Designing a minibinder against a Mesorhizobium cupin

A phenylalanine on one of the target's strands sits at the heart of this site, offering a binder both an aromatic ring to lean on and a backbone to pair with. The target is a cupin from an unclassified Mesorhizobium, possibly one domain of a larger protein, and the binder has 92 residues. All structures and outcomes here come from comparing computed predictions, and none is measured.

Target sequence: MPPGAKVAVLAQSGNWSVARVKFPPHYVVPPHSHPNAEAVWLISGQVGFGFGDKLDKTGPWLKPGAFFVLQPGGMHYVWTGDDGGVIDVQVSAPGGITFANPADAPSCADSDDGAGRS

Starting binder: MDVKIEKKGNVYLFTIDGIQIVVPEDMGRPEDAGVVLELLKEAKNRKADIFPKPYKNMTPEEREEYKRLVEENPEDYKAILEAIRKVLEENR

Computed backbone of the complex, before any changes:
């Protein structure tokens, strides 16, 4: 996860977990994928979303309550507006993130993530 | 059931009874209407018991569960299917 996002684990059971991710205003998660499927609910704020390996902000702004599922290895991206955004993510362990452009991955030295990143 | 679909960027944005469901282009075919119904049920429950996939990628066992869902929810399925057919015709 690029710097600036905050993650809290809300629930765990067996090999799945639910994390809440808080994004600052005008934040971008560049095109990336996960090893396992994820379910995502928009909780609050302004969150834009798209599928693919090329960021395209002409896609929809979502309202709280919006829902989507990410297939394993499915490329997607997220951006936020003036209010930032909060999402809940349900994922099976292990988690992980692979950026379409490796240069978008945070360095280990700059990573200040807590455990349970989505 | 009120179903609206908009093509925005590279996604189909379904609005079903006020709930937005984001669907990739390859999961917006008529045979995927039951997938959208499953997504709606999971959105409402705030818990994903399964992670729906395009119909074309389902195993035979997954397709049997899909068939059961459709048969148990015939009017909702029909509403979603009709909306998908309309948007595909309008964007052919």
């Amino acid at each position: 996860m690029p710097p600036g996002a905050k993650v809290a684990v809300l629930a765990q059971s067996g090999n799945w977990s639910v994390a809440r991710v808080k994004f600052p205003p005008h934040y971008v998660v560049p095109p990336h994928s996960h090893p396992n499927a994820e379910a995502v609910w928009l909780i609050s704020g302004q969150v834009g979303f798209g599928f693919g390996d090329k960021l395209d902000k002409t896609g929809p702004w979502l309202k709280p309550g919006a829902f989507f599922v990410l297939q394993p290895g499915g490329m997607h991206y997220v951006w936020t507006g003036d209010d930032g955004g909060v999402i809940d993510v349900q994922v099976s362990a292990p988690g992980g993130i692979t950026f379409a452009n490796p240069a978008d991955a945070p360095s280990c030295a700059d990573s200040d993530d807590g455990a349970g990143r989505s | 059931m009120d179903v609206k679909i908009e093509k925005k960027g590279n996604v189909y944005l379904f609005t079903i009874d006020g709930i937005q469901i984001v669907v990739p282009e390859d999961m917006g075919r008529p045979e995927d209407a039951g997938v959208v119904l499953e997504l709606l049920k999971e959105a409402k429950n705030r818990k994903a018991d399964i992670f729906p996939k395009p119909y074309k990628n389902m195993t035979p066992e997954e397709r049997e569960e899909y068939k059961r869902l459709v048969e148990e929810n015939p009017e909702d399925y029909k509403a979603i299917l009709e909306a998908i057919r309309k948007v595909l015709e309008e964007n052919r």

That phenylalanine is target F67. The binder's third strand pairs with its backbone through Q20 and V22, while the binder's first helix rests against it. Substitutions always refer to the binder, and each variant is compared with the baseline, the best design so far.

1. Are L13->S, P24->T and A43->M harmful or helpful? Result: very harmful, the prediction suggests. In the baseline, binder L13 grazes target P60 and L62, binder P24 meets target F51, and binder A43 lies against target F67. The variant cannot be placed reliably. Lost hydrophobic surface or crowding by methionine could be responsible, but the effects cannot be separated.

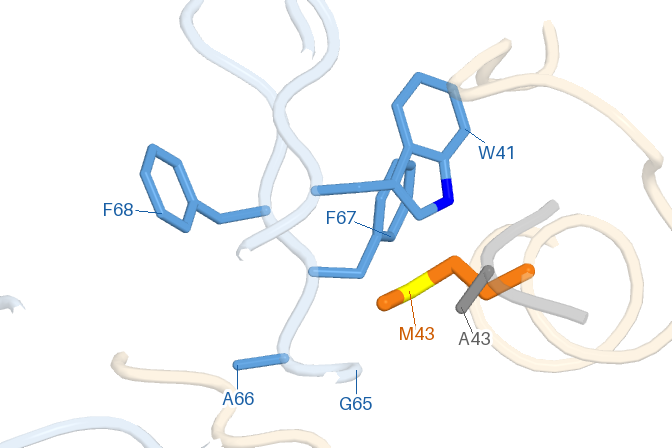
A43->M laid onto the baseline's pose near target W41 and F67, with the old side chain gray, the new one orange and target residues blue. These views use one predicted model apiece and draw its polar contacts as dashes; the description keeps to bonds found in a majority of the models.

2. Does the binder attach better after V22->L, E42->I and A48->Y? Result: no, it is predicted to attach less well. On the pairing strand, leucine 22 trades target L62 for target F51, while isoleucine 42 stays on target F67. Tyrosine 48 gives up a backbone hydrogen bond to target Q90 and spreads across target W16, V18, W41 and Q90. Broader contact does not guarantee a better design.

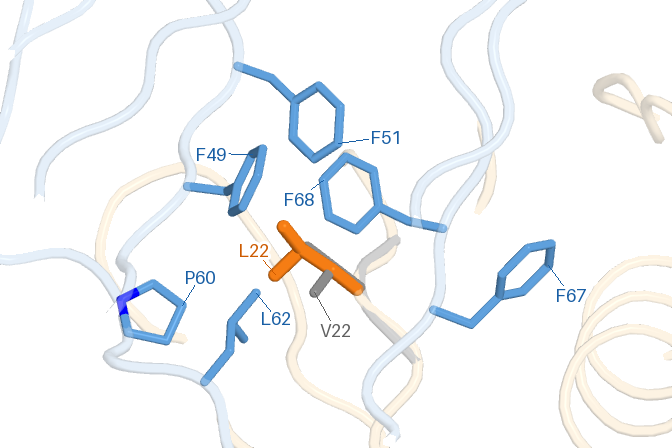
V22->L beside target F49, F51, L62 and F68.

3. Would passing over N10->T, E42->Q and K56->S mean missing a better binder? Result: yes, predicted binding improves, and all three enter the baseline. Threonine 10 preserves the contacts with target F51, and position 56 has no lasting contact either way. Glutamine 42 stays on target F67 and adds a backbone hydrogen bond to target W41. Removing a charge beside aromatic rings may help, though this variant does not isolate it.

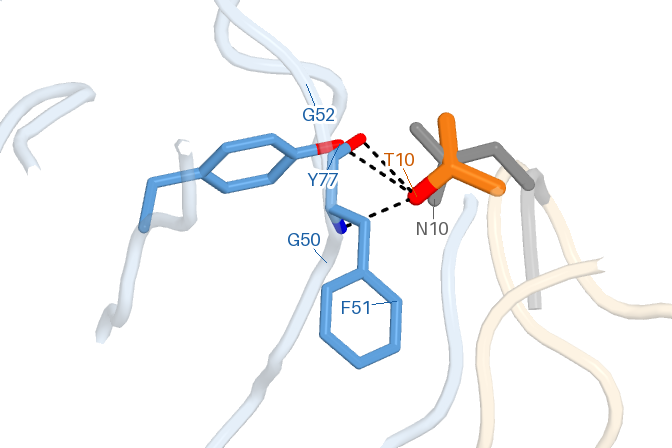
N10->T beside target G50, F51 and G52.

4. Do Q20->M, I21->V and P24->R hurt or help? Result: they hurt greatly in the prediction. Baseline Q20 hydrogen-bonds to the backbone of target K63, while binder I21 and P24 touch target F67 and F51, respectively. No dependable complex emerges, perhaps because the pairing strand and its adjoining loop are disturbed together.

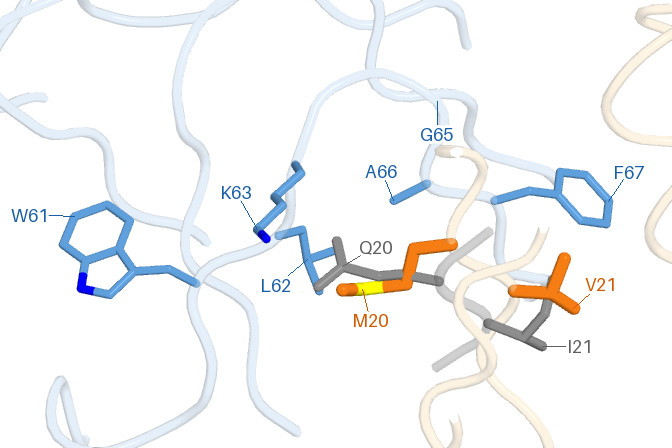
Q20->M and I21->V beside target K63, A66 and F67.

5. Does Q20->F alone make the binder attach better? Result: no, modelled attachment is far worse. Glutamine fits against target L62 and A66 while bonding to the backbone of target K63. With phenylalanine, the binder's placement becomes uncertain. The ring is bulkier and cannot make that hydrogen bond, and either difference could explain the loss.

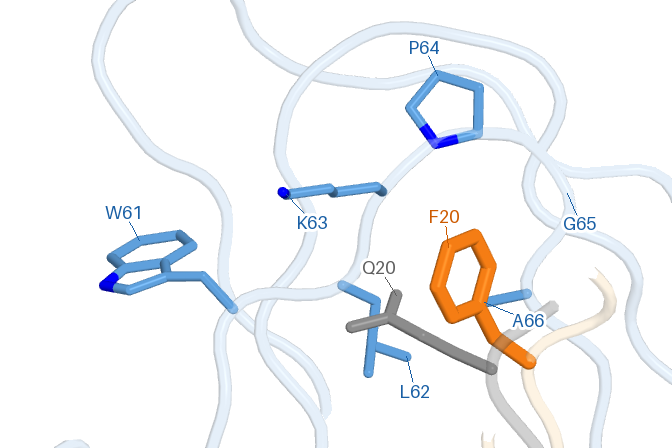
Q20->F beside target L62, K63 and A66.

6. Would discarding V22->Y, Q42->R and A48->T cost us a better binder? Result: no, expected binding falls sharply. Baseline V22 nestles among target F49, L62 and F68, with binder Q42 on target F67 and binder A48 bonded to target Q90. The variant has no trustworthy pose. Tyrosine may be too large for valine's place, but its companions could also contribute.

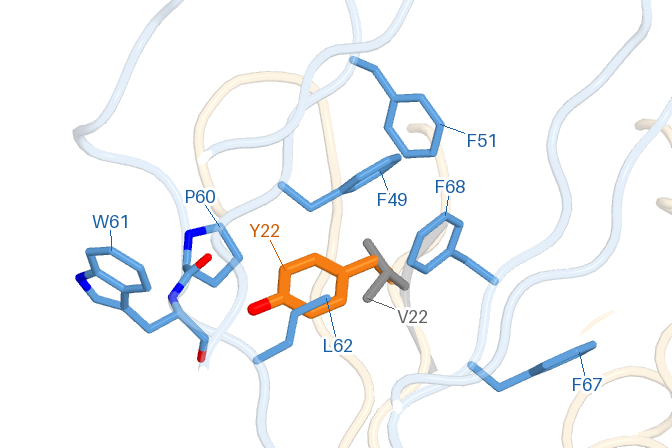
V22->Y laid onto the baseline's pose near target F49, L62 and F68.

7. Is the combination of Q42->S, R46->S and P54->V harmful or helpful? Result: severely harmful, as computed. Binder Q42 and R46 normally cover target F67 and W41, and binder P54 just brushes target Q71. The variant finds no clear placement. Short serines probably leave those aromatic rings less covered, and losing proline may loosen the loop.

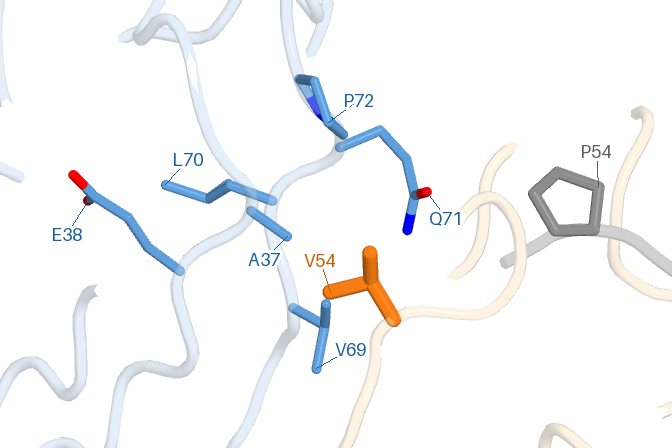
P54->V laid onto the baseline's pose near target V69, Q71 and P72.

8. Is attachment better with V22->I, K47->Q and F51->Y? Result: no, it is predicted to be much poorer. Binder V22 occupies the hydrophobic patch around target F68, binder K47 skims target W41 and Q90, and binder F51 rests on target A37, E38, A39, V69 and Q90. These chemically modest substitutions leave no reliable complex, so contacts cannot identify the cause.

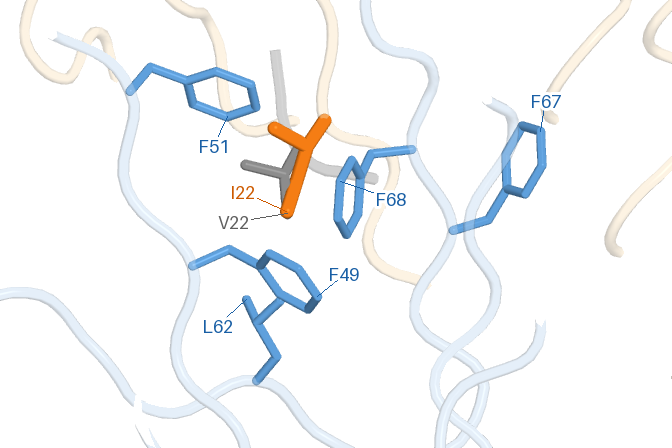
V22->I beside target F49, L62 and F68.

9. If we drop K8->I, V23->S and A48->P, do we miss a better binder? Result: no, modelled binding declines steeply. Isoleucine 8 keeps target P60 and adds target G59, while position 23 stays marginal. Proline 48 loses the backbone hydrogen bond to target Q90, and binder I21 slips off target F67. Proline restricts the backbone and lacks an amide hydrogen, which may suit this loop poorly.

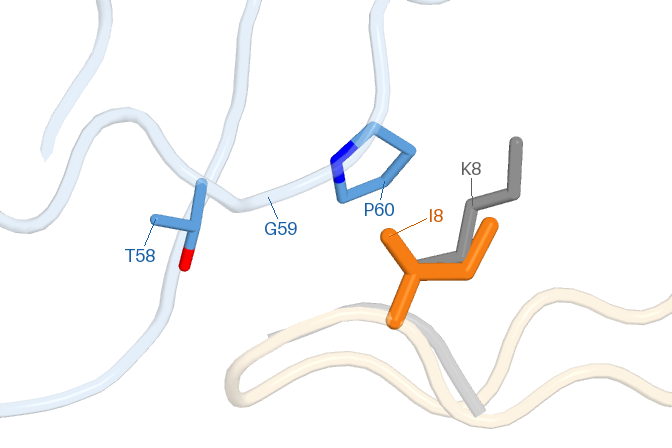
K8->I beside target T58, G59 and P60.

10. Are L39->M, F51->Y and P52->F a hindrance or a help? Result: a major hindrance to predicted binding. Methionine 39 loses target V69, and tyrosine 51 retains only target A37 from its former patch. Phenylalanine 52 picks up target V69, apparently without compensating. Both variants carrying tyrosine 51 fare badly, hinting that its hydroxyl fits poorly, although neither tests it alone.

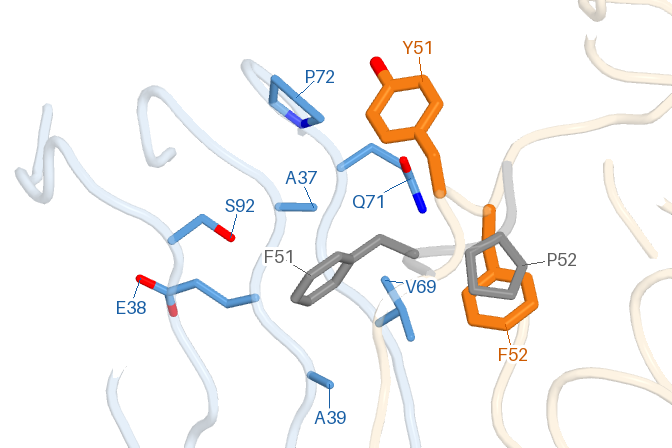
F51->Y and P52->F beside target A37, V69 and Q71.

11. Does the binder hold on better after Q20->E, K47->M and P52->G? Result: no, its computed hold is far weaker. Baseline Q20 bonds to the backbone of target K63, binder P52 makes a backbone bond to target Q71, and binder K47 is peripheral. The variant's position is unresolved. Charged glutamate cannot donate a hydrogen bond as glutamine does, and glycine may make the loop too flexible.

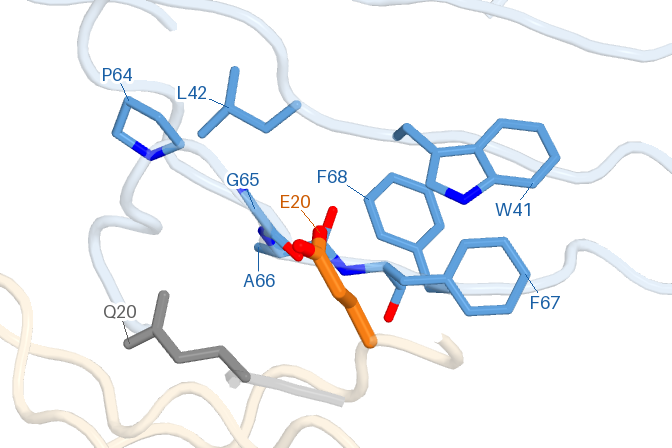
Q20->E laid onto the baseline's pose near target G65, A66 and F67.

12. Would leaving out A43->R mean overlooking a better binder? Result: no, predicted binding declines. Arginine keeps this helix position on target F67 and adds packing and a hydrogen bond at the backbone of target G65. However, binder Q42 loses its backbone bond to target W41, suggesting that the long side chain shifts how the helix sits.

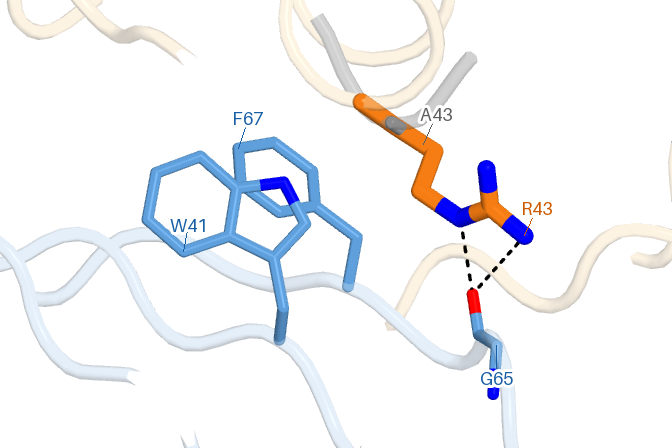
A43->R beside target W41, G65 and F67.

13. Are T10->N, E38->Q and A48->L harmful or helpful? Result: helpful, according to the prediction, and this becomes the baseline. Position 10 returns to asparagine with the same contacts, and position 38 has no steady partner. Leucine 48 exchanges a backbone bond to target Q90 for contact with target W16, plausibly a good hydrophobic match. Binder R46, K47 and F51 also gain target D88, Q90 and S92, respectively, while some contacts with target W41, F67 and V69 lapse. No single substitution can claim the gain.

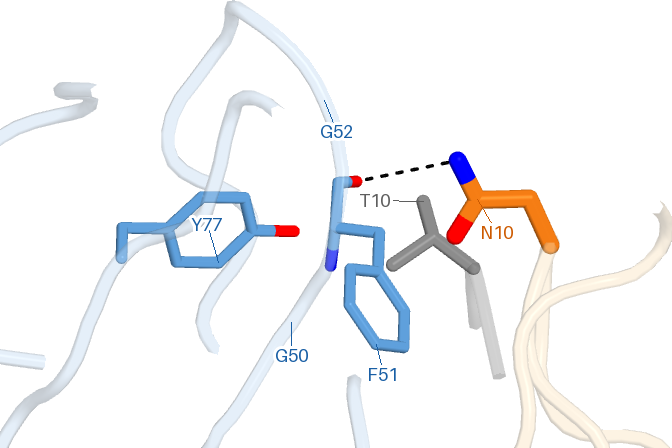
T10->N beside target G50, F51 and G52.

14. Does G28->A improve attachment? Result: yes, the binder is expected to attach better, and the substitution is carried forward. Neither residue at this loop position touches the target consistently. Elsewhere, binder I21 regains target F67 and binder F51 regains target V69, while binder K47 loses its bond to target Q90. Alanine is less flexible than glycine, so it may act indirectly by steadying the binder.

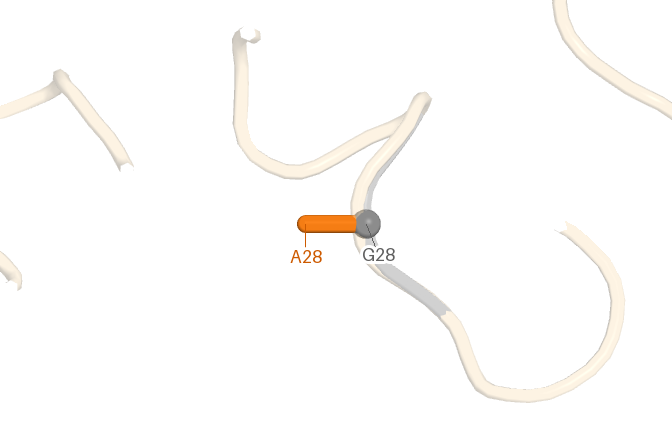
G28->A, with no target residue near enough to draw.

15. Would setting aside K8->F, R46->A and P54->T sacrifice a better binder? Result: no, computed binding is far worse. In this baseline, binder K8 touches target P60, binder P54 touches target Q71, and binder R46 lies on target W41 while forming a salt bridge with target D88. The variant yields no convincing arrangement. Alanine can fill neither of arginine's roles, a plausible but unisolated cause.

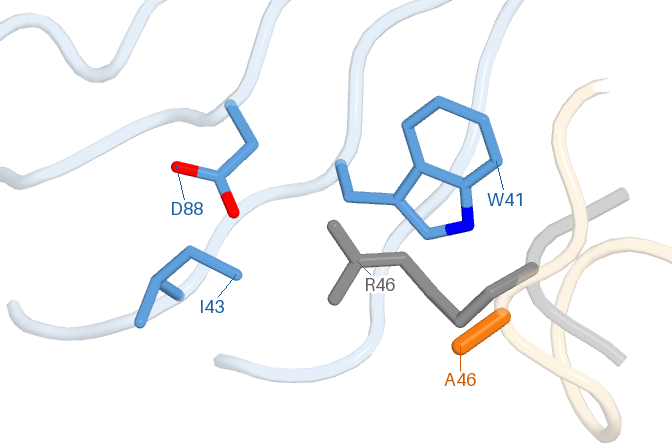
R46->A beside target W41, I43 and D88.

16. Does L48->F hurt or help? Result: it hurts predicted binding. Leucine contacts target W16 and Q90, and phenylalanine adds target V18 and W41, plus a backbone bond to target Q90. Yet binder A43, D49 and F51 lose contacts with target W41, W16 and S92, respectively. The ring seems to gain its place at its neighbors' expense.

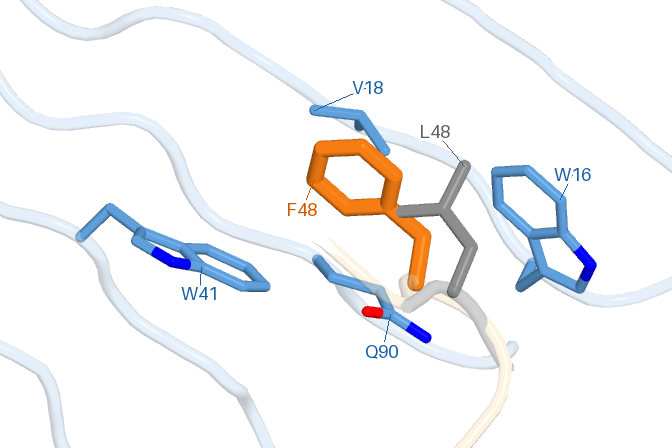
L48->F beside target W16, V18, W41 and Q90.

17. Does the binder attach better with D49->N? Result: no, modelled attachment is about as before, so the baseline stays. Both loop residues rest on target W16 and make a backbone hydrogen bond to target Q90. Their shapes are similar, and the charge appears to matter little.

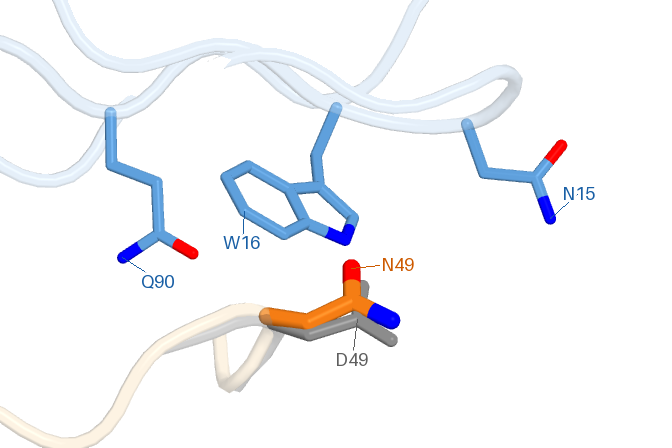
D49->N beside target N15, W16 and Q90.

The best design overall is variant 14, predicted to bind far better than the start. It carries G28->A, E38->Q, E42->Q, A48->L and K56->S.

Final binder: MDVKIEKKGNVYLFTIDGIQIVVPEDMARPEDAGVVLQLLKQAKNRKLDIFPKPYSNMTPEEREEYKRLVEENPEDYKAILEAIRKVLEENR

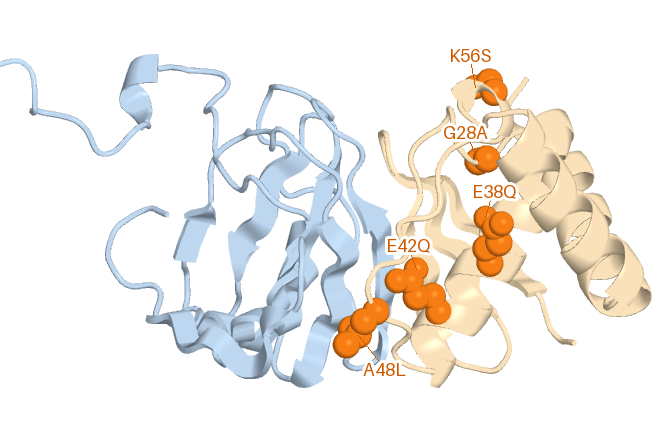
The final complex, with the target pale blue, the binder pale orange and side chains that differ from the start as orange spheres.

What does this target want? The predictions favor a binder strand paired with target F67, with glutamine at binder position 20 to reach the backbone of target K63 and compact valine at 22 among target F49, F51, L62 and F68. On the binder's helix, they favor hydrophobic L39, neutral Q42 and small A43 around target F67. In the following loop, the preferred design has arginine at 46 for target W41 and D88, leucine at 48 for target W16, and phenylalanine at 51 for the patch around target A39 and V69. Binder position 49 accepts aspartate or asparagine, and alanine is favored over glycine at 28, away from the interface.

The clearest things to avoid, each tested alone, are phenylalanine at binder position 20, arginine at 43 and phenylalanine in place of leucine at 48. Combined substitutions also argue, less firmly, against larger residues at 22, short ones at 46, proline at 48 and tyrosine at 51. Overall, the predictions favor side chains that fit without displacing their neighbors' contacts.